# Shaping a minibinder for cyclic pyranopterin monophosphate synthase

The target is cyclic pyranopterin monophosphate synthase, an enzyme of molybdenum cofactor biosynthesis. The site covers a helical face, a neighboring strand and a loop.

Target sequence, possibly a single domain: MVNIGDKSSSPRRAIAQGRVLLHSADALALVQQAGRKKGDVLTVAKIAGVMGAKLTGQLIPLCHPIALDHVQVDLALNPSHQAVDIEAHTECTGKTGVEMEALTAVTLAGLTIIDMCKSVARNATLTDVRVTFKTGGKSGTYQESAE

Starting minibinder, 94 residues: MSSYSSADILLDAKEVKAALKDILENEPGLSDEQKEIIEDTIQEVEDLEDDDGVVNYDKVMDKIINKYGDFIMLDVDFVFFLVDVLLSYYDKNQ

Co-folded model of the target and the binder:
């Protein structure tokens, strides 16, 4: 655990990404058409991601609790890969970074997609969960290479 | 990240707005936060509807869910209620 008592408070931002591989045309169809019924998959997953970000300090034992200023969870269906792409953006003003909150948001959104599709996608896989952007700490800006 | 989904959920903006306004006017016991969310949802439908009175459900909900993250932690059931209202009013030409 990093000692944060000596750090100044500053704006902190992070972005994380991940992907749920559905491995199922039926699951792809379920995600595409779930909005016709209660429990739309992408809406429920987005909500779970926001909740996950806000609960990170309770879930990851060595993470300090953070009052997030902003959480945004974006989900995009990727039909050509039978996948759902997930991106989470977190912000706070504080003494520690918010990358774990972004990672938790992606993870919980992904688990929610798996849960809702499990009857038609037995091998759905949450993969590629990682921080892709982070700024505001003494270490400067981290940006995942696009190339 | 932009969505490239081919399966849009399209709503009748007029019917959605009328239903939401009816809830504001006639549902007893709405909190100030619940009323604010309904009013913002009406405004997002108005801002996002096209010339034919059609609005994309996902774009409306993206704005609301991302704006009201703290409220979701307190009362997720109200957010699901809002989802049910919106998804009752598909555009008939869809």
């Amino acid at each position: 655990m990093v000692n944060i008592g000596d750090k100044s408070s500053s704006p902190r931002r992070a972005i994380a990404q991940g992907r749920v591989l559905l491995h199922s045309a039926d699951a792809l169809a379920l995600v595409q058409q779930a909005g016709r019924k209660k429990g739309d998959v992408l809406t429920v997953a987005k909500i779970a991601g926001v909740m996950g970000a806000k609960l990170t300090g309770q879930l990851i034992p060595l993470c300090h609790p953070i009052a997030l200023d902003h959480v945004q969870v974006d989900l995009a269906l990727n039909p050509s890969h039978q996948a759902v792409d997930i991106e989470a953006h977190t912000e706070c003003t504080g003494k520690t970074g918010v990358e774990m909150e972004a990672l938790t948001a992606v993870t919980l959104a992904g688990l929610t997609i798996i849960d809702m599709c499990k009857s038609v996608a037995r091998n759905a896989t949450l993969t590629d969960v990682r921080v892709t952007f982070k700024t505001g700490g003494k270490s400067g800006t981290y940006q995942e290479s696009a190339e | 990240m932009s969505s490239y989904s081919s399966a849009d959920i399209l709503l009748d903006a007029k019917e959605v707005k009328a239903a939401l306004k009816d809830i504001l006017e006639n549902e007893p016991g709405l909190s100030d936060e619940q009323k604010e969310i309904i009013e913002d949802t009406i405004q997002e439908v108005e801002d996002l509807e096209d010339d034919d009175g059609v609005v994309n459900y996902d774009k409306v909900m993206d704005k609301i869910i991302n704006k009201y993250g703290d409220f979701i932690m307190l009362d997720v059931d109200f957010v699901f209620f809002l989802v049910d209202v919106l998804l009752s009013y598909y555009d008939k030409n869809q």

All structures and binding changes here are a computer model's predictions, not measurements. Each mutant is made from, and compared with, the working design, the best one so far. Every swap is in the binder.

## Helix 3 and the target's helical face

What happens when Asp62 goes to Gly and Met73 to Gln, both in helix 3? Computed binding goes down sharply, and the model cannot place the binder reliably. Asp62 normally forms a salt bridge with the target's Lys46, while Met73 lies against its Met51, Lys54 and Leu55. Glycine removes the charge and glutamine makes a greasy contact polar, so either could be responsible.

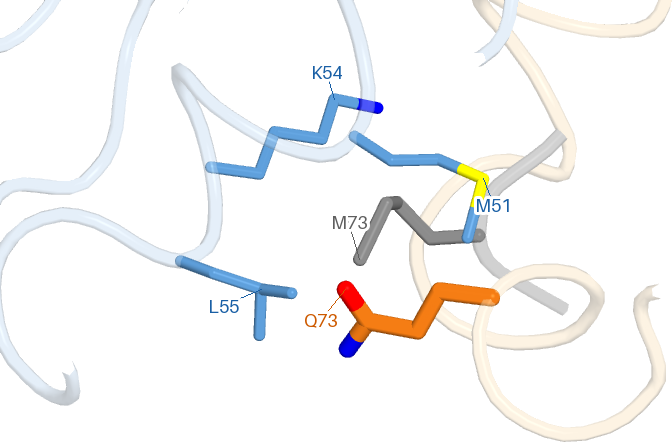
Met73 to Gln beside the target's Met51, Lys54 and Leu55, with the old side chain gray, the new one orange and target residues blue. Each close-up shows one of several predicted models, with close polar atoms joined by dashes; the text goes by what most predictions agree on, which may be fewer bonds.

How does the binder fare with Ser5 to Lys, Ile65 to Tyr and Tyr90 to Phe? The result is a large predicted loss, with no dependable binding position. Ile65 in helix 3 fits against the target's Lys46, Ile47 and Val50, where tyrosine may be too bulky. Loop residue Tyr90 hydrogen-bonds to the backbone of the target's Gly35 and Arg36, and phenylalanine lacks its hydroxyl. Ser5 only grazes the target's Leu77.

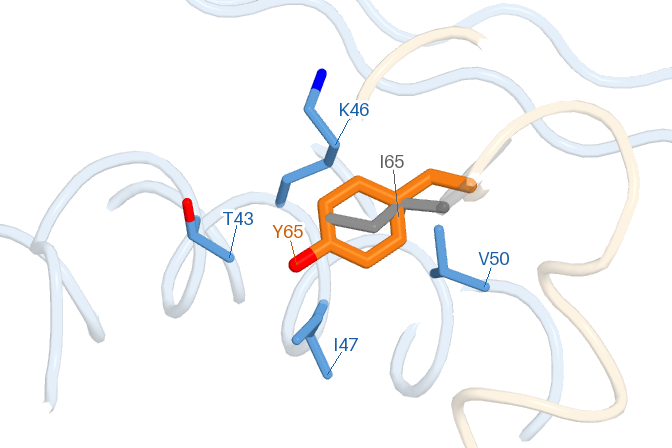
Ile65 to Tyr, overlaid on the earlier pose, with the target's Thr43, Lys46, Ile47 and Val50.

What about Ser5 to Lys alone? Computed binding is essentially unchanged. This residue, in the binder's N-terminal loop, trades a faint contact with the target's Leu77 for faint ones with Leu75 and Ala76. That points to the other two swaps as the trouble in the previous mutant. The starting design stays.

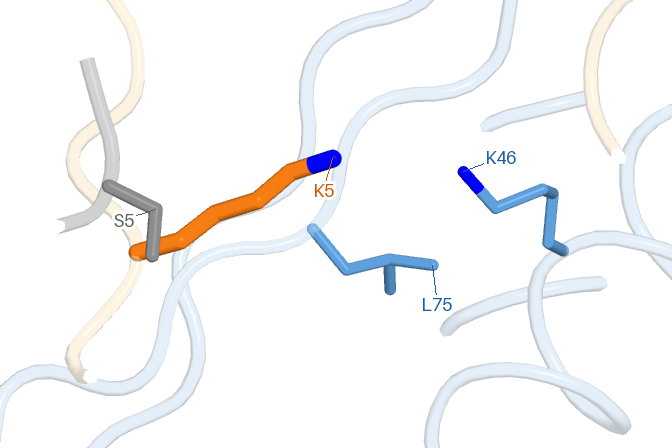
Ser5 to Lys near the target's Lys46 and Leu75, with the old binder overlaid on the new pose.

What comes of Ala7 to Pro with Ile65 to Thr? The pair is predicted to weaken binding greatly, leaving the placement uncertain. Threonine is smaller and more polar than isoleucine, and may cover the target's Ile47 and Val50 poorly. Ala7 has no lasting target contact, although proline could distort its loop.

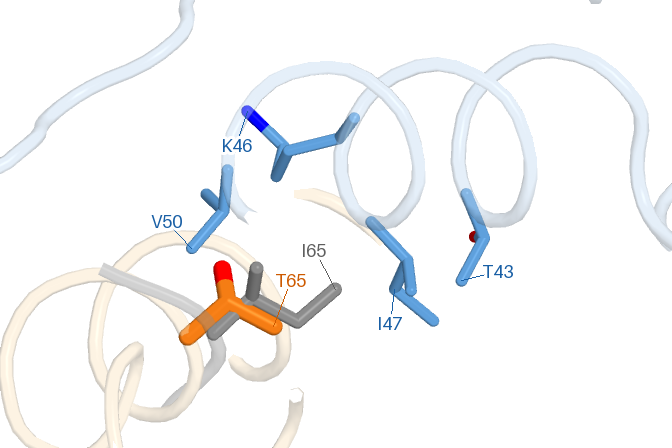
Ile65 to Thr, set on the earlier pose, with the target's Lys46, Ile47 and Val50.

## Around the target's loop

What do Tyr57 to Phe, Asp84 to Glu and Leu87 to Phe do together? Computed binding falls steeply, and no trustworthy complex emerges. Phenylalanine cannot keep the hydrogen bond from Tyr57, in helix 3, to the target's Thr43. In helix 4, Asp84 rests against the target's Lys38 and Leu87 skims its Gly35, Lys37 and Asp40, so larger side chains might crowd that loop.

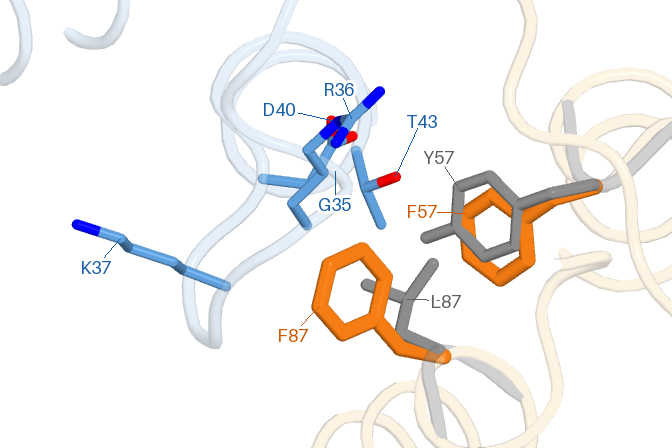
Leu87 to Phe and Tyr57 to Phe, overlaid on the earlier pose, with the target's Gly35, Lys37, Asp40 and Thr43.

How does Asp58 to Tyr, in helix 3, affect things? It brings a predicted gain. The aspartate has no steady partner, whereas tyrosine hydrogen-bonds to the target's Asp40 and lies against both Asp40 and Leu42. A hydroxyl donor on a long aromatic side chain plausibly suits this acidic and nonpolar pair better than another negative charge. Although the binder's Asp84 loses its close contact with the target's Lys38, this becomes the working design.

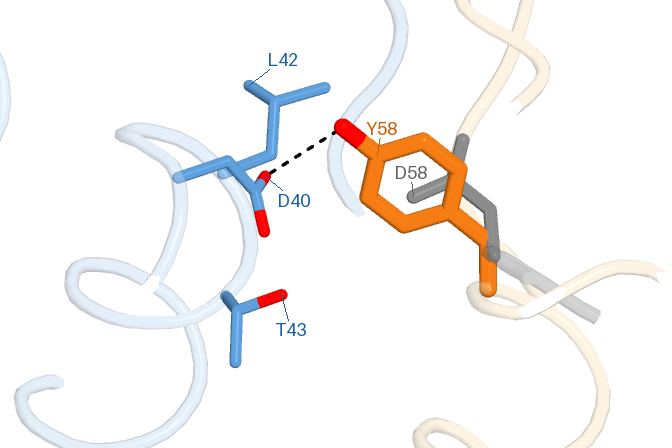
Asp58 to Tyr with the target's Asp40, Leu42 and Thr43.

What follows from Asp84 to Asn? This mutant is expected to be a weaker binder, and is dropped. Aspartate brushes the target's Lys38 and Gly39, and asparagine its Lys37 and Lys38, so direct contacts explain little. Longer-range attraction between the acid and those lysines may be what is lost.

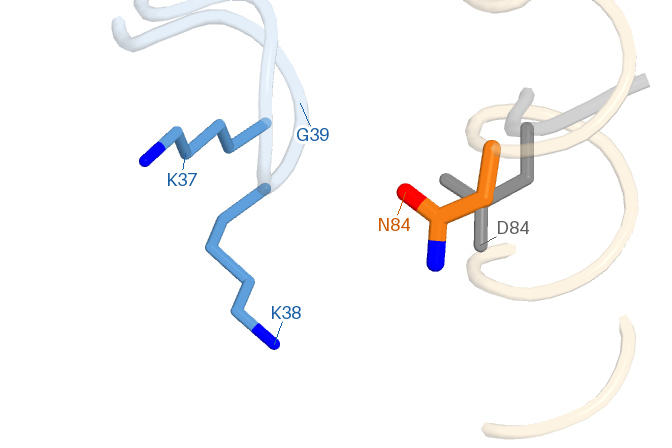
Asp84 to Asn near the target's Lys37, Lys38 and Gly39.

Where do Ala7 to Phe, Tyr57 to Met and Asp70 to Gly lead? They give a large predicted loss and no convincing docked arrangement. Methionine cannot reproduce the hydrogen bonds Tyr57 now makes to the target's Asp40 and Thr43. Glycine in helix 3 gives up Asp70's salt bridge with the target's Lys54, and phenylalanine adds bulk at a loop position without a steady partner. Their effects cannot be separated.

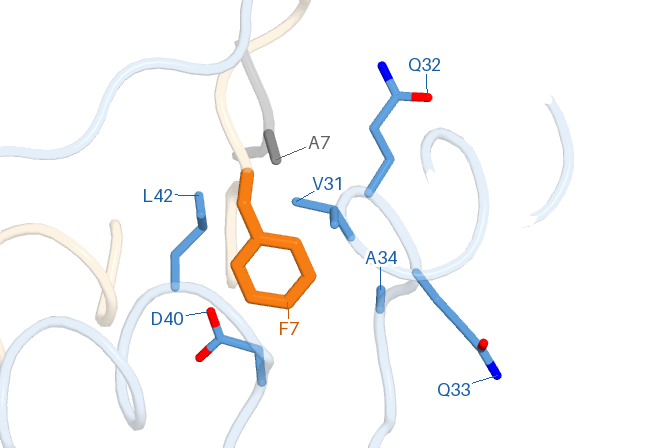
Ala7 to Phe, set on the earlier pose, with the target's Gln32, Ala34, Asp40 and Leu42.

## The target's strand and the binder's N-terminal loop

What is the effect of Ser5 to Lys with Gly69 to Gln? Computed binding goes up, and both swaps are kept. Gly69, in helix 3, hardly reaches the target, but glutamine meets its Val50 and Val71 and hydrogen-bonds to the Val71 backbone. The binder's Asn66 also gains contacts with the target's His70 and Gln72, and Ser6 with Leu77. Position 5 loses a backbone hydrogen bond it has by now formed with the target's Leu75. Since Lys5 alone made no difference earlier, glutamine is the likelier contributor.

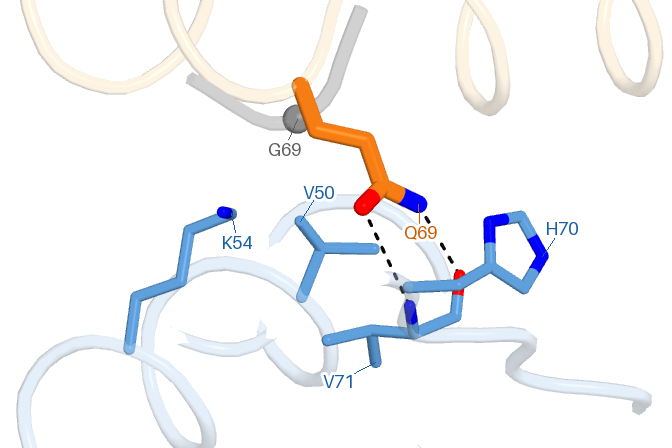
Gly69 to Gln with the target's Val50, Lys54, His70 and Val71.

How do Tyr4 to Ile and Phe80 to Leu turn out? They are predicted to strengthen binding, and enter the working design. Ile4 keeps tyrosine's contact with the target's Leu42 but not with Lys46. The backbone hydrogen bond to the target's Leu75 passes to Lys5, which also meets Ala76, while Ser6 lets go of Leu77. In helix 4, Leu80 only grazes the target's Val44 and Ile47, which phenylalanine pressed against. The loop may sit better along the strand, but the contacts offer no clear explanation.

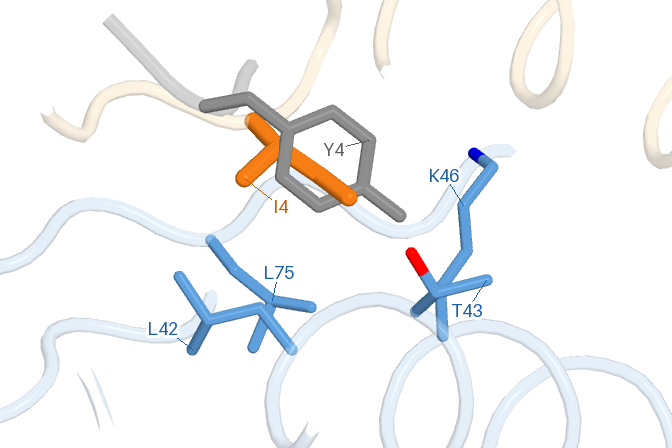
Tyr4 to Ile with the target's Leu42, Thr43, Lys46 and Leu75.

What does Ser6 to Gly do? Computed binding stays about level, so serine remains. Either residue only skims the target's Leu42 and Leu77, suggesting that this side chain contributes little. New contacts from Ile4 to the target's Thr43 and from Ala7 to its Gln32 bring no evident benefit.

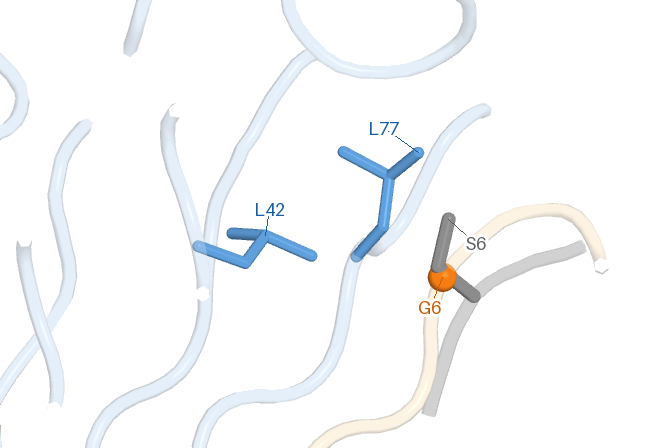
Ser6 to Gly near the target's Leu42 and Leu77.

And Ser3 to Asn, Met61 to Tyr and Ile72 to Ser? This is expected to be a much weaker binder, one the model cannot seat with confidence. Ser3 hydrogen-bonds to the target's Lys46, Gln72 and the backbones of Val73 and Leu75, a network asparagine might disturb. In helix 3, serine would shrink Ile72's nonpolar contact with the target's Met51, and tyrosine adds bulk where Met61 brushes its Thr43.

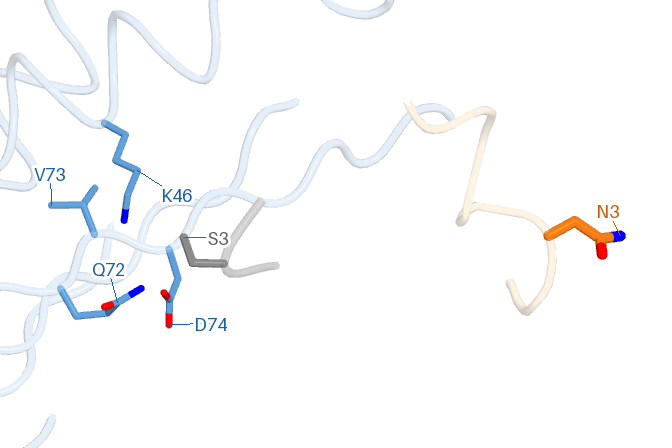
Ser3 to Asn, overlaid on the earlier pose, with the target's Lys46, Gln72, Val73 and Asp74.

## Across helices 3 and 4

What results from Asn66 to Asp, Val83 to Asn and Tyr90 to Ile? There is a predicted gain, and all three are carried forward. Position 66 moves its hydrogen bond from the target's Gln72 to His70, a reasonable partner for a carboxylate. Ile90 settles against the target's small, nonpolar Ala34 instead of Arg36. Position 83 remains marginal, while Ile4 picks up the target's Thr43 and Leu87 its Gly39. No single swap can take the credit.

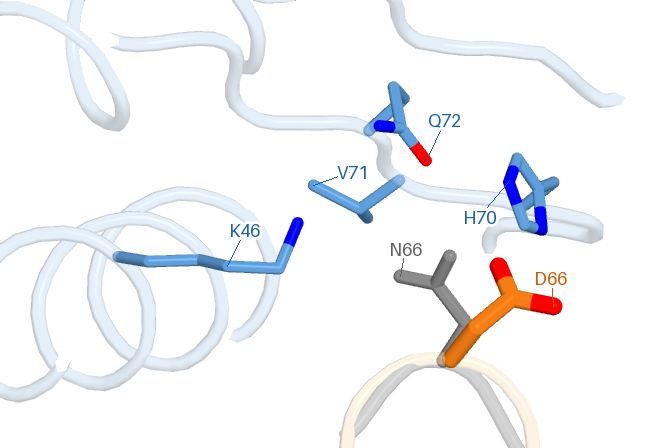
Asn66 to Asp with the target's Lys46, His70, Val71 and Gln72.

How does the design respond to Asp66 to Ser and Ile72 to Asp? Computed binding goes down a long way. Serine loses the hydrogen bond to the target's His70, and Asp72 makes no lasting contact where isoleucine met its Met51. Neighboring Met73 also slips off the target's Lys54 and Leu55, though Val79 gains Ile47. A charge beside this nonpolar patch is probably unfavorable.

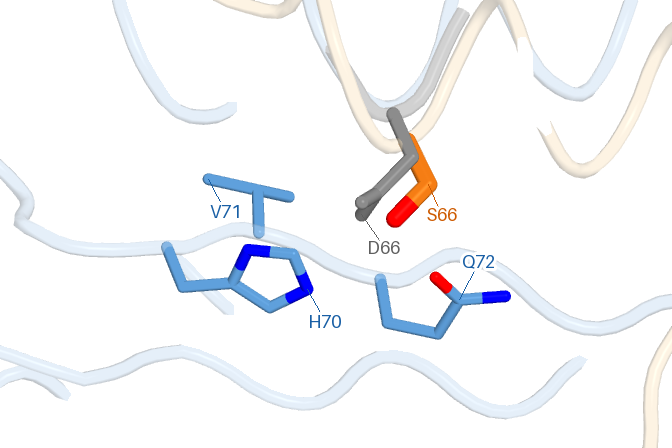
Asp66 to Ser with the target's His70, Val71 and Gln72.

What if Tyr58 goes to Asp and Gln69 to Gly? A large predicted loss follows, with no reliable placement. Both are returns to starting residues, removing the side chains that hydrogen-bond to the target's Asp40 and Val71 backbone. This agrees with the earlier predicted gains at these positions.

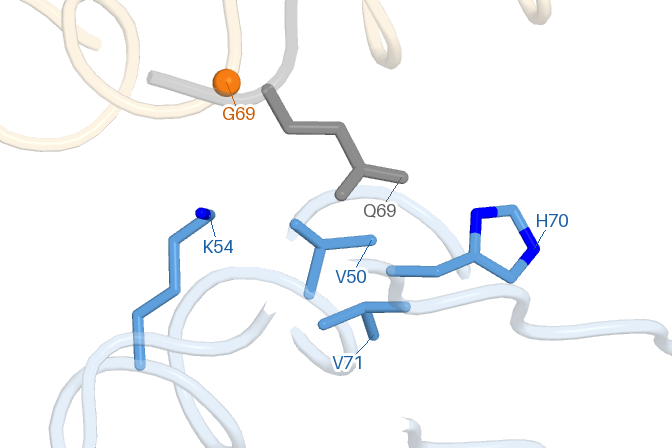
Gln69 to Gly with the target's Val50, Lys54, His70 and Val71.

What happens with Ser6 to Arg, Val76 to Met and Asp84 to Thr? They are predicted to weaken binding, and are not kept. Arg6 reaches the target's Leu42, Met76 in helix 4 adds its Ile47 to an existing Met51 contact, and Leu80 gains Val44. However, Ser3 loses its links to the target's Lys46, Asp74 and Leu75, and Thr84 removes the acid near the loop's lysines. Those costs may outweigh the extra packing.

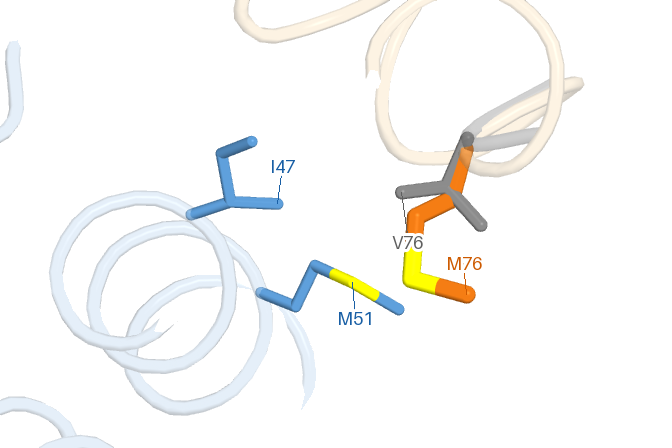
Val76 to Met with the target's Ile47 and Met51.

## The whole interface

The best design carries Ile4, Lys5, Tyr58, Asp66, Gln69, Leu80, Asn83 and Ile90. It is expected to be a much stronger binder than the start, and its interface is modelled with confidence.

Final sequence: MSSIKSADILLDAKEVKAALKDILENEPGLSDEQKEIIEDTIQEVEDLEDDDGVVNYYKVMDKIIDKYQDFIMLDVDFVLFLNDVLLSYIDKNQ

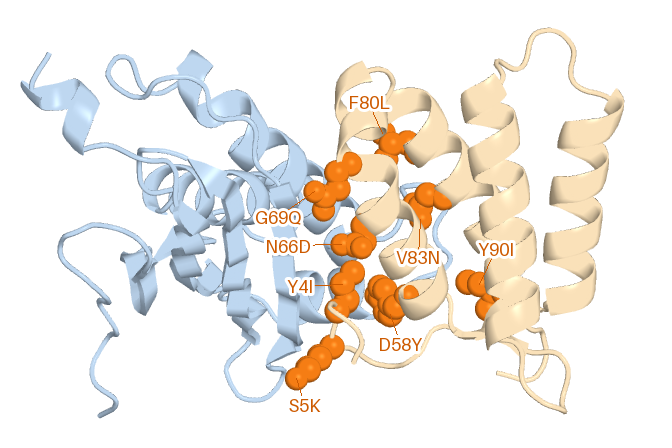
The final complex, with the target pale blue, the binder pale orange and side chains that differ from the start as orange spheres.

What does this target want from a binder? The predictions favor a nonpolar center, with the binder's Ile65, Ile72, Met73 and Val76 covering the target's Ile47, Met51 and Leu55. Around it they favor acids at binder positions 62, 66 and 70, facing the target's Lys46, His70 and Lys54, and Asp84 near its lysine-bearing loop. Tyr57 and Tyr58 supply hydrogen bonds to the target's Thr43 and Asp40, Gln69 reaches its Val71 backbone, and Ser3 and Lys5 pair with its strand.

The predictions argue against neutralizing Asp84. More tentatively, since these swaps came in groups, they disfavor polar residues in the center, resizing Ile65, stripping Tyr57's hydroxyl, trading the salt bridges for glycine and disturbing Ser3.